# A nanobody against a Proteus cupin protein

The target was a cupin domain-containing protein from Proteus, and the sequence used may represent just one domain of it. The site combined beta strands, a loop rich in histidine and a partly helical, acidic stretch near the C-terminus.

Target sequence: MNNKIKKEINMSFFLDKEIEIEKVELGITRKILSRSKNMMVVKVFFDKDIEGKKHTHPHEQMVYILSGRFEYYIENESRILNKGDSVYIASGKYHYCKSLSEGVLLDIFTPSREDFIY

The binder was a 121-residue nanobody (VHH), numbered sequentially along its chain rather than by an antibody scheme.

Starting sequence: QVQLVETGGGSVQAGDSLTLSCAASERTFSNPVLGWYRQVPGKEREPVAALYRNFGITNYADSVEGRFTISRDNAKNTMYLRMSSLKPEDTAVYYCAALQPGTYYGGDLYWGQGTQVTVSS

Here is the predicted structure of the unmutated complex.
């Protein structure tokens, strides 16, 4: 079943209930959702008061807040984000977030985050 | 242990070409995302070119697209950045990089020591 998800990069339909949740870090879990070579959607679940490490990658990224409150930092700017808010993170920009409540967000990458798969 | 060594930097005139090399271990070159970054003093390192190994995708910063080419030779565990039509704005320290697989934040981007490229008018 898990190998099926890794081998189905060209699949059209990715059903949430069939996707295994992965533990990533203390207080953070995720489901890798739909993807192709050029794009990937990931749903990420945060406990309250989790602060992520500042990092960078060459992928462009968008974030969409599904629930909860987050403080999101990009370079020298930050914003409080709530359900329905979104973010664009250009290639190479340093970024991190802090969950201010339990929350769920979508990360959208281009190209696909192959480092999450392999 | 991740080790990346950049070579090939130097001083050139605007319009010249220069090729940078990055040597690394086989383990480092097995990482799915490799790239080149550059840094002007007082600024953060910025991406120049990226190679997404398993998908065969290459991407470039808008400022260098059409002028720079990233490539690699797997047999030699060496990555290259061929820079043509160089401009004074390309003056920077250039770093090769590998994205180590990891956590939610995408692992850590590992860097070499850098090689200086100076382009004069």
């Amino acid at each position: 079943m898990n190998n099926k998800i890794k081998k189905e990069i060209n699949m059209s339909f990715f059903l949430d209930k069939e996707i295994e949740i992965e533990k990533v870090e203390l207080g953070i879990t995720r489901k890798i959702l739909s993807r192709s070579k050029n794009m990937m959607v990931v749903k990420v679940f945060f406990d309250k008061d989790i602060e992520g490490k500042k990092h960078t990658h060459p992928h462009e990224q968008m974030v969409y807040i599904l629930s909860g409150r987050f403080e999101y930092y990009i370079e020298n700017e930050s914003r409080i984000l709530n359900k329905g808010d979104s973010v664009y993170i250009a290639s190479g920009k340093y970024h991190y977030c802090k969950s201010l409540s339990e929350g769920v967000l979508l990360d959208i990458f281009t190209p696909s985050r192959e480092d999450f798969i392999y | 242990q991740v080790q990346l060594v950049e070579t090939g930097g130097g001083s050139v005139q605007a319009g010249d070409s220069l090729t940078l090399s990055c040597a690394a271990s086989e383990r480092t070159f097995s990482n799915p995302v490799l790239g080149w970054y550059r840094q002007v003093p007082g600024k953060e390192r910025e991406p120049v070119a990226a190679l997404y190994r398993n998908f065969g995708i290459t991407n470039y910063a808008d400022s260098v697209e059409g002028r720079f080419t990233i490539s690699r030779d797997n047999a030699k565990n060496t990555m290259y950045l061929r820079m043509s039509s160089l401009k004074p704005e390309d003056t920077a320290v250039y770093y090769c990089a590998a994205l180590q697989p990891g956590t939610y934040y995408g692992g850590d981007l590992y860097w070499g020591q850098g090689t200086q490229v100076t382009v004069s008018s």

All structures and binding effects here were model predictions, and experiments might show something different. At each step, a script mutated the best design so far, called the parent, and the variant was compared with it.

## CDR3 and its neighbouring loops

Step 1 combined Pro32Val in CDR1 with Leu109Ile in CDR3, and as far as binding went, the pair was predicted to be strongly detrimental. In the parent, Pro32 had rested against the target's Glu114 and Asp115, and Leu109 against its Thr56. The variant could not be placed reliably on the target. Both new side chains branched close to the backbone, which may have disturbed the loops, but their effects could not be separated. The parent was retained.

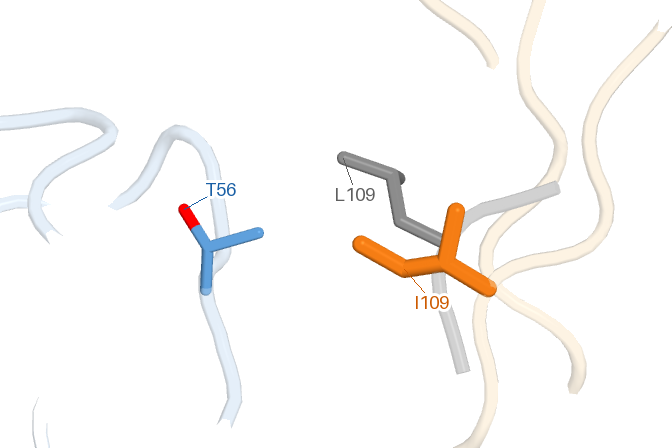
Leu109Ile beside the target's Thr56, with the old side chain in gray, the new one in orange and target residues in blue. Throughout, dashed lines are the polar contacts of just the one model drawn; the text goes by what most predictions agree on, which may be fewer bonds.

With Tyr105Phe in place in step 2, the binder was predicted to hold the target about as tightly as before. This CDR3 tyrosine had touched the target's Glu25, Gly52 and His55. Phenylalanine kept Gly52 and His55 and exchanged Glu25 for Lys53, suggesting that the hydroxyl contributed little. The mutation was not carried forward.

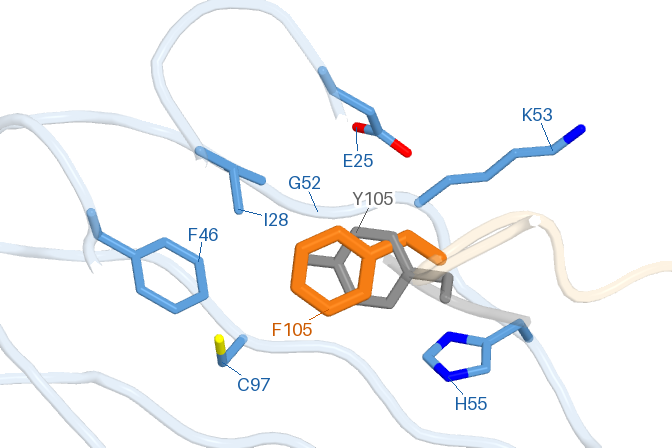
Tyr105Phe among target residues including Glu25, Gly52, Lys53 and His55.

Step 3 tried Tyr105Glu, and predicted affinity stayed about the same. Glutamate gave up the ring's contacts with the target's Glu25 and Gly52, but formed hydrogen bonds to its His55, His57, Gln61 and His95 and a backbone hydrogen bond with its Arg113. It also brought a negative charge close to the target's Asp107. That repulsion, and the cost of stripping water from a carboxylate, may have offset the new bonds. Tyr105 stayed.

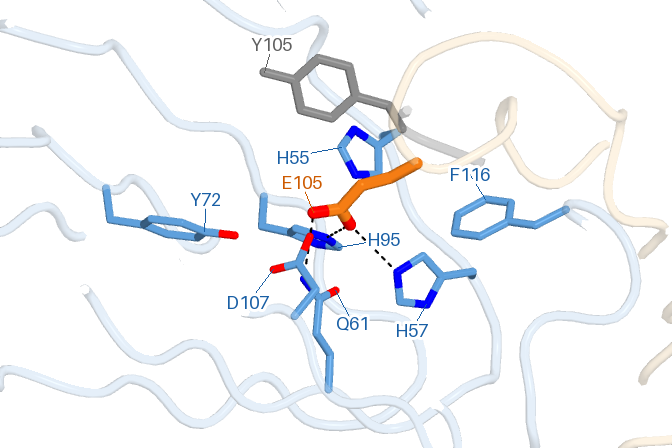
Tyr105Glu with target residues including His55, His57, Gln61, His95 and Asp107.

In step 4, the form carrying Pro32Ala and Thr103Arg was predicted to perform worse against the target than the parent. Alanine removed the proline ring that had met the target's Glu114 and Asp115, while arginine added bulk and charge at a CDR3 position that had only grazed its Val24. No dependable binding geometry emerged to show which mattered, and both were dropped.

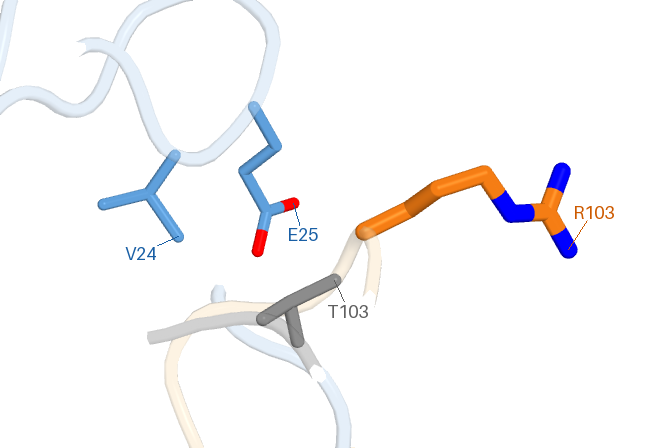
Thr103Arg near the target's Val24 and Glu25.

Following Leu99Arg in step 5, the binder was predicted to bind far more weakly. Leu99, in CDR3, had lain against the target's Asp115, so a salt bridge might have seemed within reach, yet the variant found no convincing position. A long, charged side chain probably fitted poorly in the space leucine had filled. Leucine was kept.

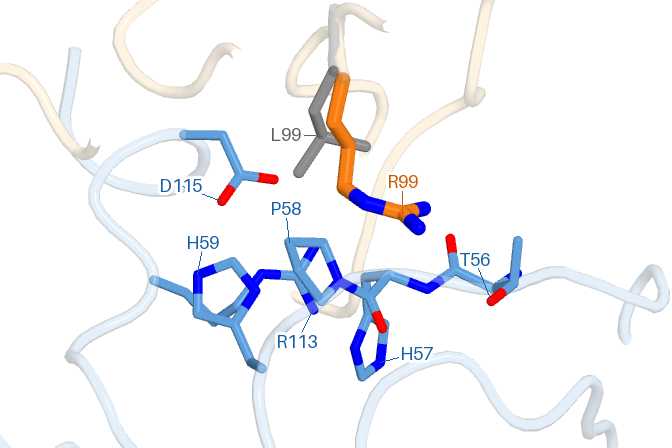
Leu99Arg laid onto the parent's pose, with target residues including His57, Pro58, Arg113 and Asp115.

Step 6 paired Tyr52Arg in CDR2 with Tyr104Gln in CDR3, a combination predicted to be very harmful to binding. Tyr52 had covered the target's Pro58, His59 and Pro111, and Tyr104 had touched its Ile28. The variant's placement was uncertain. Replacing both rings with flexible polar chains plausibly cost nonpolar contact, although neither mutation could be blamed alone. The parent stood.

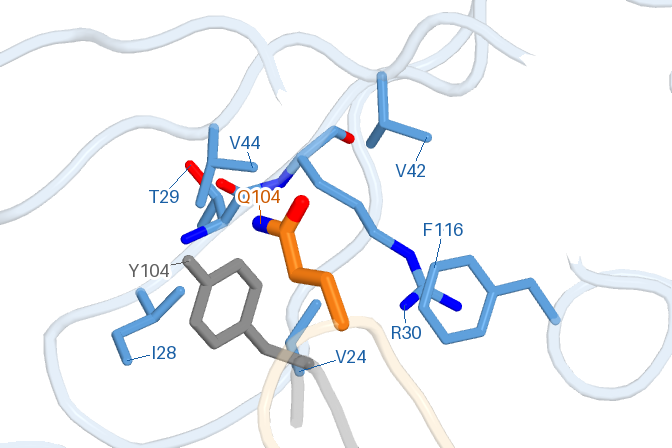
Tyr104Gln laid onto the parent's pose, with target residues including Val24, Ile28, Val42 and Phe116.

## CDR2 and the target's C-terminal stretch

Once Asn54Arg was introduced in step 7, the binder was predicted to grip the target more tightly. Like asparagine, arginine lay against the target's Glu114 and Tyr118, but the backbone hydrogen bonds from binder positions 53 and 54 to Glu114 disappeared. The contacts therefore did not explain the gain, though arginine's longer hydrocarbon stem may have covered this surface better. The variant became the parent.

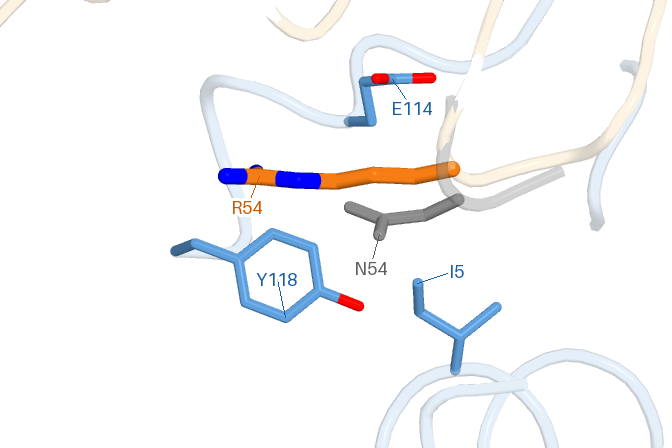
Asn54Arg beside the target's Ile5, Glu114 and Tyr118.

Step 8 made Tyr52Met, and predicted affinity went down. In this parent, Tyr52 sat against the target's Pro58, His59 and Pro111 and was hydrogen bonded to the backbone of Pro58. Methionine offered neither a flat ring nor a hydroxyl, and the complex could not be modelled with confidence. Hydrophobicity alone seemed insufficient here, and tyrosine was retained.

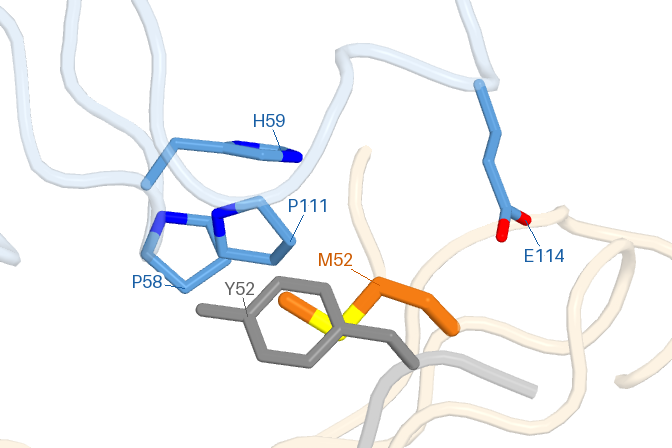
Tyr52Met with the target's Pro58, His59, Pro111 and Glu114.

In step 9, the form with Arg54Ile and Phe55Leu was predicted to outperform the parent. Ile54 preserved the contacts with the target's Glu114 and Tyr118. Leu55 kept phenylalanine's contacts with the target's Lys37, Ser112 and Glu114, and added backbone hydrogen bonds with Lys37 and Glu114. Elsewhere in the binder, Arg53 recovered its bond to Glu114 and Pro32 met the target's Asp115, while Asp108 lost its contact with the target's His55. The more compact side chains may have let CDR2 settle closer. Both were carried forward, with the credit undivided.

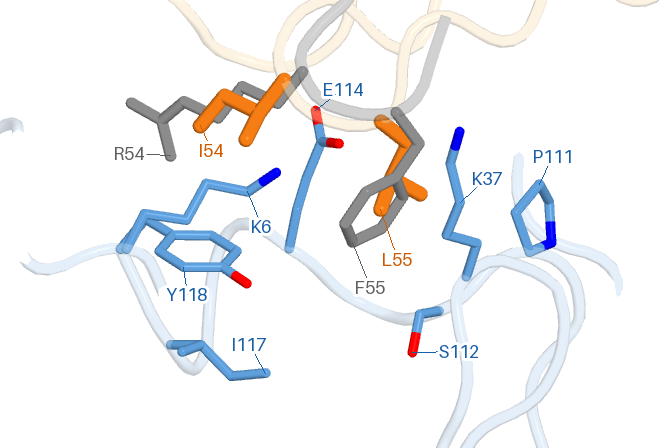
Arg54Ile and Phe55Leu with target residues including Lys37, Ser112, Glu114 and Tyr118.

Following Arg53Tyr and Leu55Asn in step 10, modelled binding was much weaker. The binder's Arg53 and Leu55 had both made backbone hydrogen bonds with the target's Glu114, and the leucine had also nestled against its Lys37 and Ser112. The variant had no trustworthy bound arrangement. Losing a positive charge near an acidic stretch, or a nonpolar side chain at position 55, could each have contributed. Neither mutation was kept.

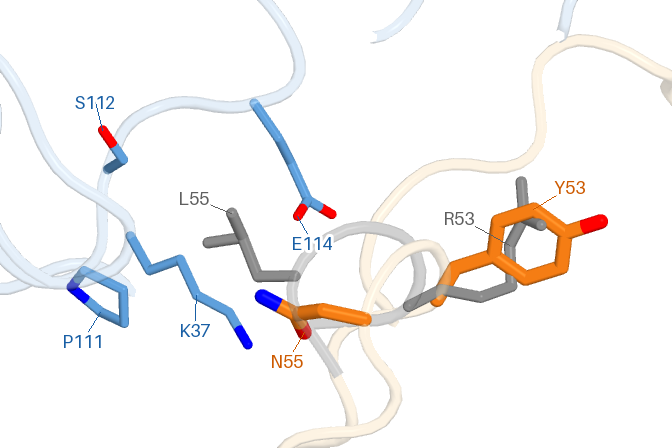
Arg53Tyr and Leu55Asn laid onto the parent's pose, with the target's Lys37, Pro111, Ser112 and Glu114.

## Contacts around the target's Pro58 and Glu114

Step 11 combined Pro32Thr in CDR1 with Asp108Gly in CDR3, and for binding the pair was predicted to be beneficial. Thr32 replaced proline's contacts with the target's Glu114 and Asp115 with a hydrogen bond to Glu114, a natural partner for a hydroxyl. Position 108 went from brushing the target's His55 to brushing its Thr56.

Other binder residues adjusted too. Framework Tyr37 gained a hydrogen bond to the target's Ser91, Leu99 reached its Pro58, and Tyr105 reached its Lys53. The binder's Glu44 no longer sat near the target's like-charged Glu75, though Arg53 lost its bond to Glu114. These scattered changes suggested a shift in how the nanobody sat. Both mutations entered the parent.

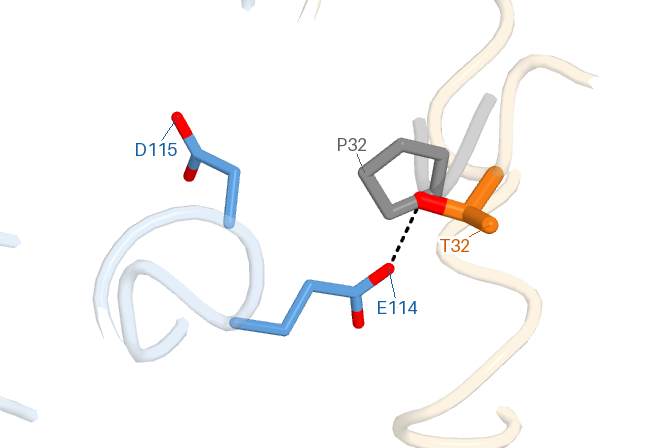
Pro32Thr beside the target's Glu114 and Asp115.

With Ala50Gly in step 12, the binder was predicted to bind more tightly. This CDR2 alanine had made only slight contact with the target's Pro58, and glycine made no lasting contact at all. Meanwhile, the binder's Tyr104 reached the target's Val42, and Leu109 lost a backbone-to-backbone hydrogen bond with the target's Thr56. Removing the methyl group may have allowed a better fit, but any such effect was indirect. Gly50 was carried forward.

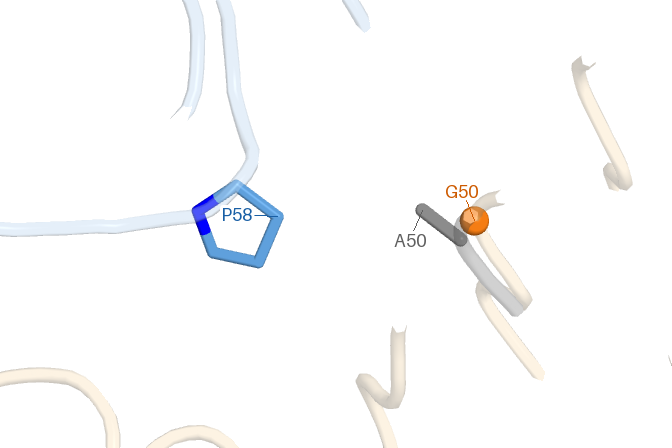
Ala50Gly next to the target's Pro58.

Step 13 restored an earlier residue with Ile54Arg, and predicted affinity fell. Both side chains touched the target's Glu114 and Tyr118, and the backbone hydrogen bond with Glu114 persisted, but the binder's Tyr104 lost contact with the target's Val42. The local contacts did not account for the difference. Together with step 7, the result suggested that nonpolar surface mattered more than positive charge at position 54. Isoleucine remained.

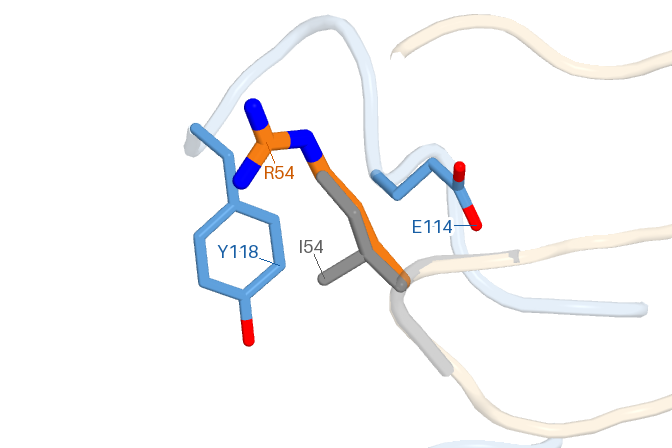
Ile54Arg with the target's Glu114 and Tyr118.

## CDR2 and CDR3 along the target's histidine loop

In step 14, the form bearing Tyr52Asn and Gly107Leu was predicted to perform far worse than the parent. Asparagine removed the ring that had covered the target's Pro58, His59 and Pro111. Leucine added bulk where the binder's Gly107 had skimmed the target's Lys54, His55 and Thr56. No reliable complex was obtained, so lost contact and crowding were both possible causes. The parent was unchanged.

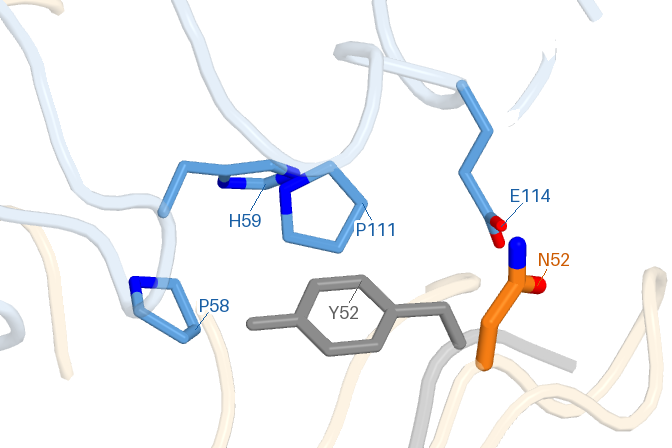
Tyr52Asn laid onto the parent's pose, with the target's Pro58, His59, Pro111 and Glu114.

Following Leu55Lys and Gly106Leu in step 15, the binder was expected to bind far more weakly. Lysine put a positive charge where leucine had lain against the target's Lys37, Ser112 and Glu114. The binder's Gly106 had passed lightly over the target's Lys53, Lys54 and His55. The variant could not be confidently positioned, perhaps because of repulsion from Lys37 or a distorted CDR3. Both mutations were discarded.

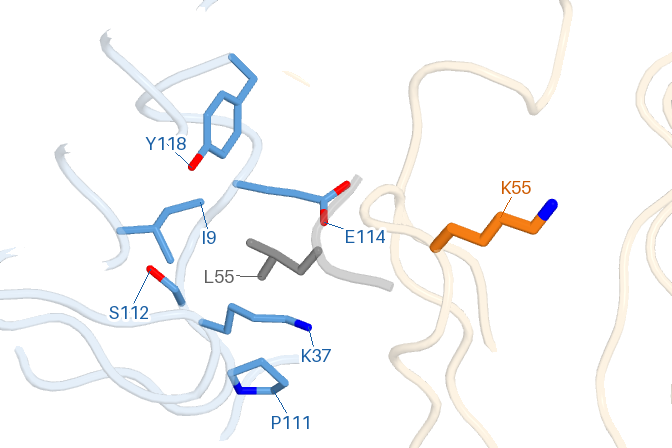
Leu55Lys laid onto the parent's pose, with target residues including Lys37, Ser112 and Glu114.

Step 16 joined Tyr52Phe to Leu109Pro, and in terms of binding the pair was predicted to be highly detrimental. Phe52 retained the contacts with the target's Pro58, His59 and Pro111, whereas Pro109 kept the target's Thr56 but lost His57 and Pro58. The binder's Tyr37 moved from the target's Ser91 and Gly92 to Thr56, and its Glu44 lost a salt bridge with the target's Lys93. Its Val33 gained contact with the target's Asp115. The pattern pointed toward proline as the disruption, though the missing hydroxyl could not be excluded. Neither mutation was kept.

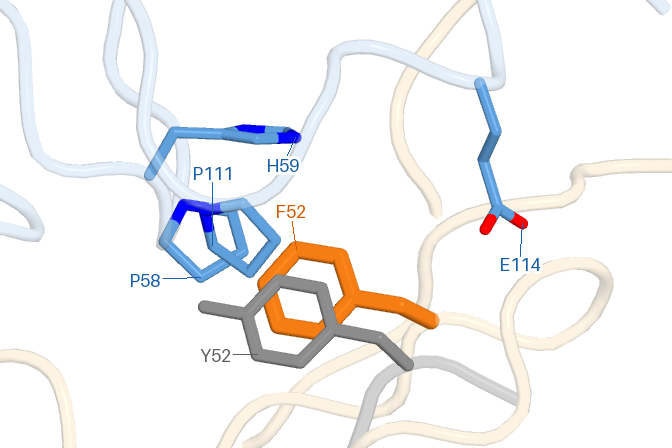
Tyr52Phe with the target's Pro58, His59, Pro111 and Glu114.

Once Gly108Asp restored the original residue in step 17, the binder was predicted to hold the target more loosely. Where glycine had only brushed the target's Thr56, aspartate hydrogen bonded to that residue's backbone and touched the target's His55. The binder's Gly107 also gained a backbone hydrogen bond with the target's Asp115. However, Tyr104 lost its contacts with the target's Arg30, Val42 and Val44. Glycine's flexibility probably helped CDR3 seat that ring, outweighing the extra polar bonds. Gly108 stayed.

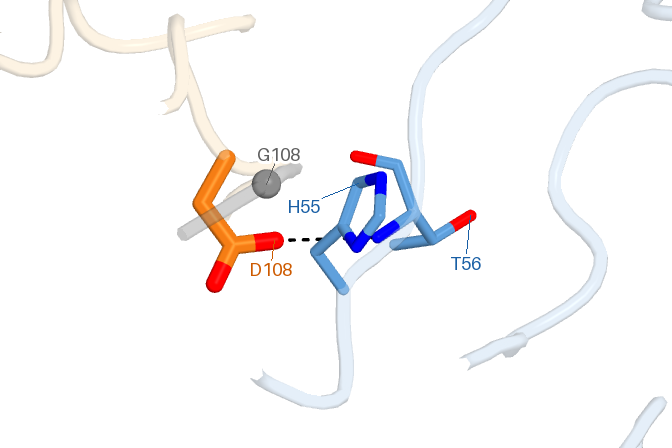
Gly108Asp beside the target's His55 and Thr56.

## The whole interface

The best design was the one from step 12, which differed from the start by Pro32Thr, Ala50Gly, Asn54Ile, Phe55Leu and Asp108Gly. It was predicted to bind far better than the starting nanobody, and its interface was modelled with confidence.

Final sequence: QVQLVETGGGSVQAGDSLTLSCAASERTFSNTVLGWYRQVPGKEREPVAGLYRILGITNYADSVEGRFTISRDNAKNTMYLRMSSLKPEDTAVYYCAALQPGTYYGGGLYWGQGTQVTVSS

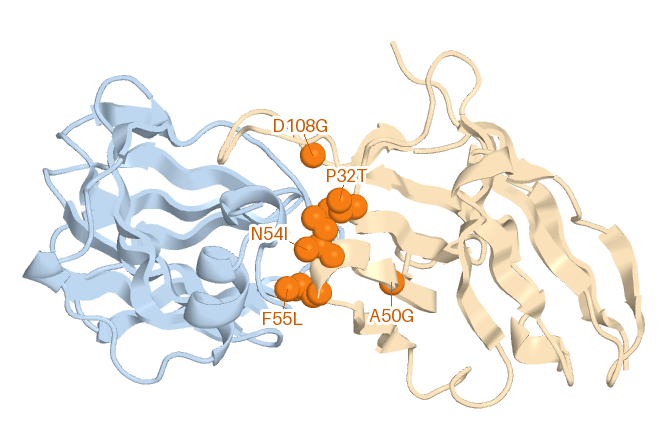
The final complex, with the target in pale blue, the binder in pale orange and the side chains that differ from the start as orange spheres.

The predictions favored a CDR3 that reached the target's strands. In the final model, Tyr104 lay among the target's Val24, Val42, Val44, Phe109 and Phe116 and hydrogen bonded to its Asp107. Binder position 105 was more tolerant, accepting phenylalanine or glutamate in the starting design. Leu99 and Leu109 supplied nonpolar contact with the target's His57 and Pro58, and glycine was preferred to aspartate at 108.

In CDR2, the predictions favored tyrosine at 52 against the target's Pro58, His59 and Pro111, glycine at 50, and aliphatic residues at 54 and 55 with their backbones bonded to the target's Glu114. Thr32 in CDR1 offered that glutamate a hydroxyl, although its benefit was never isolated. On the framework, Tyr37, Glu44 and Trp111 provided polar partners for the target's Ser91, Lys93 and Tyr94, respectively.

The clearest things to avoid, by these predictions, were arginine at binder position 99 and loss of the ring at 52. Polar residues at 55, bulk at 106 or 107 and replacements for Leu109 also looked risky, but were tested only alongside other mutations. Extra hydrogen bonds were no guarantee of better predicted binding, particularly when they came at the expense of a well-seated aromatic ring.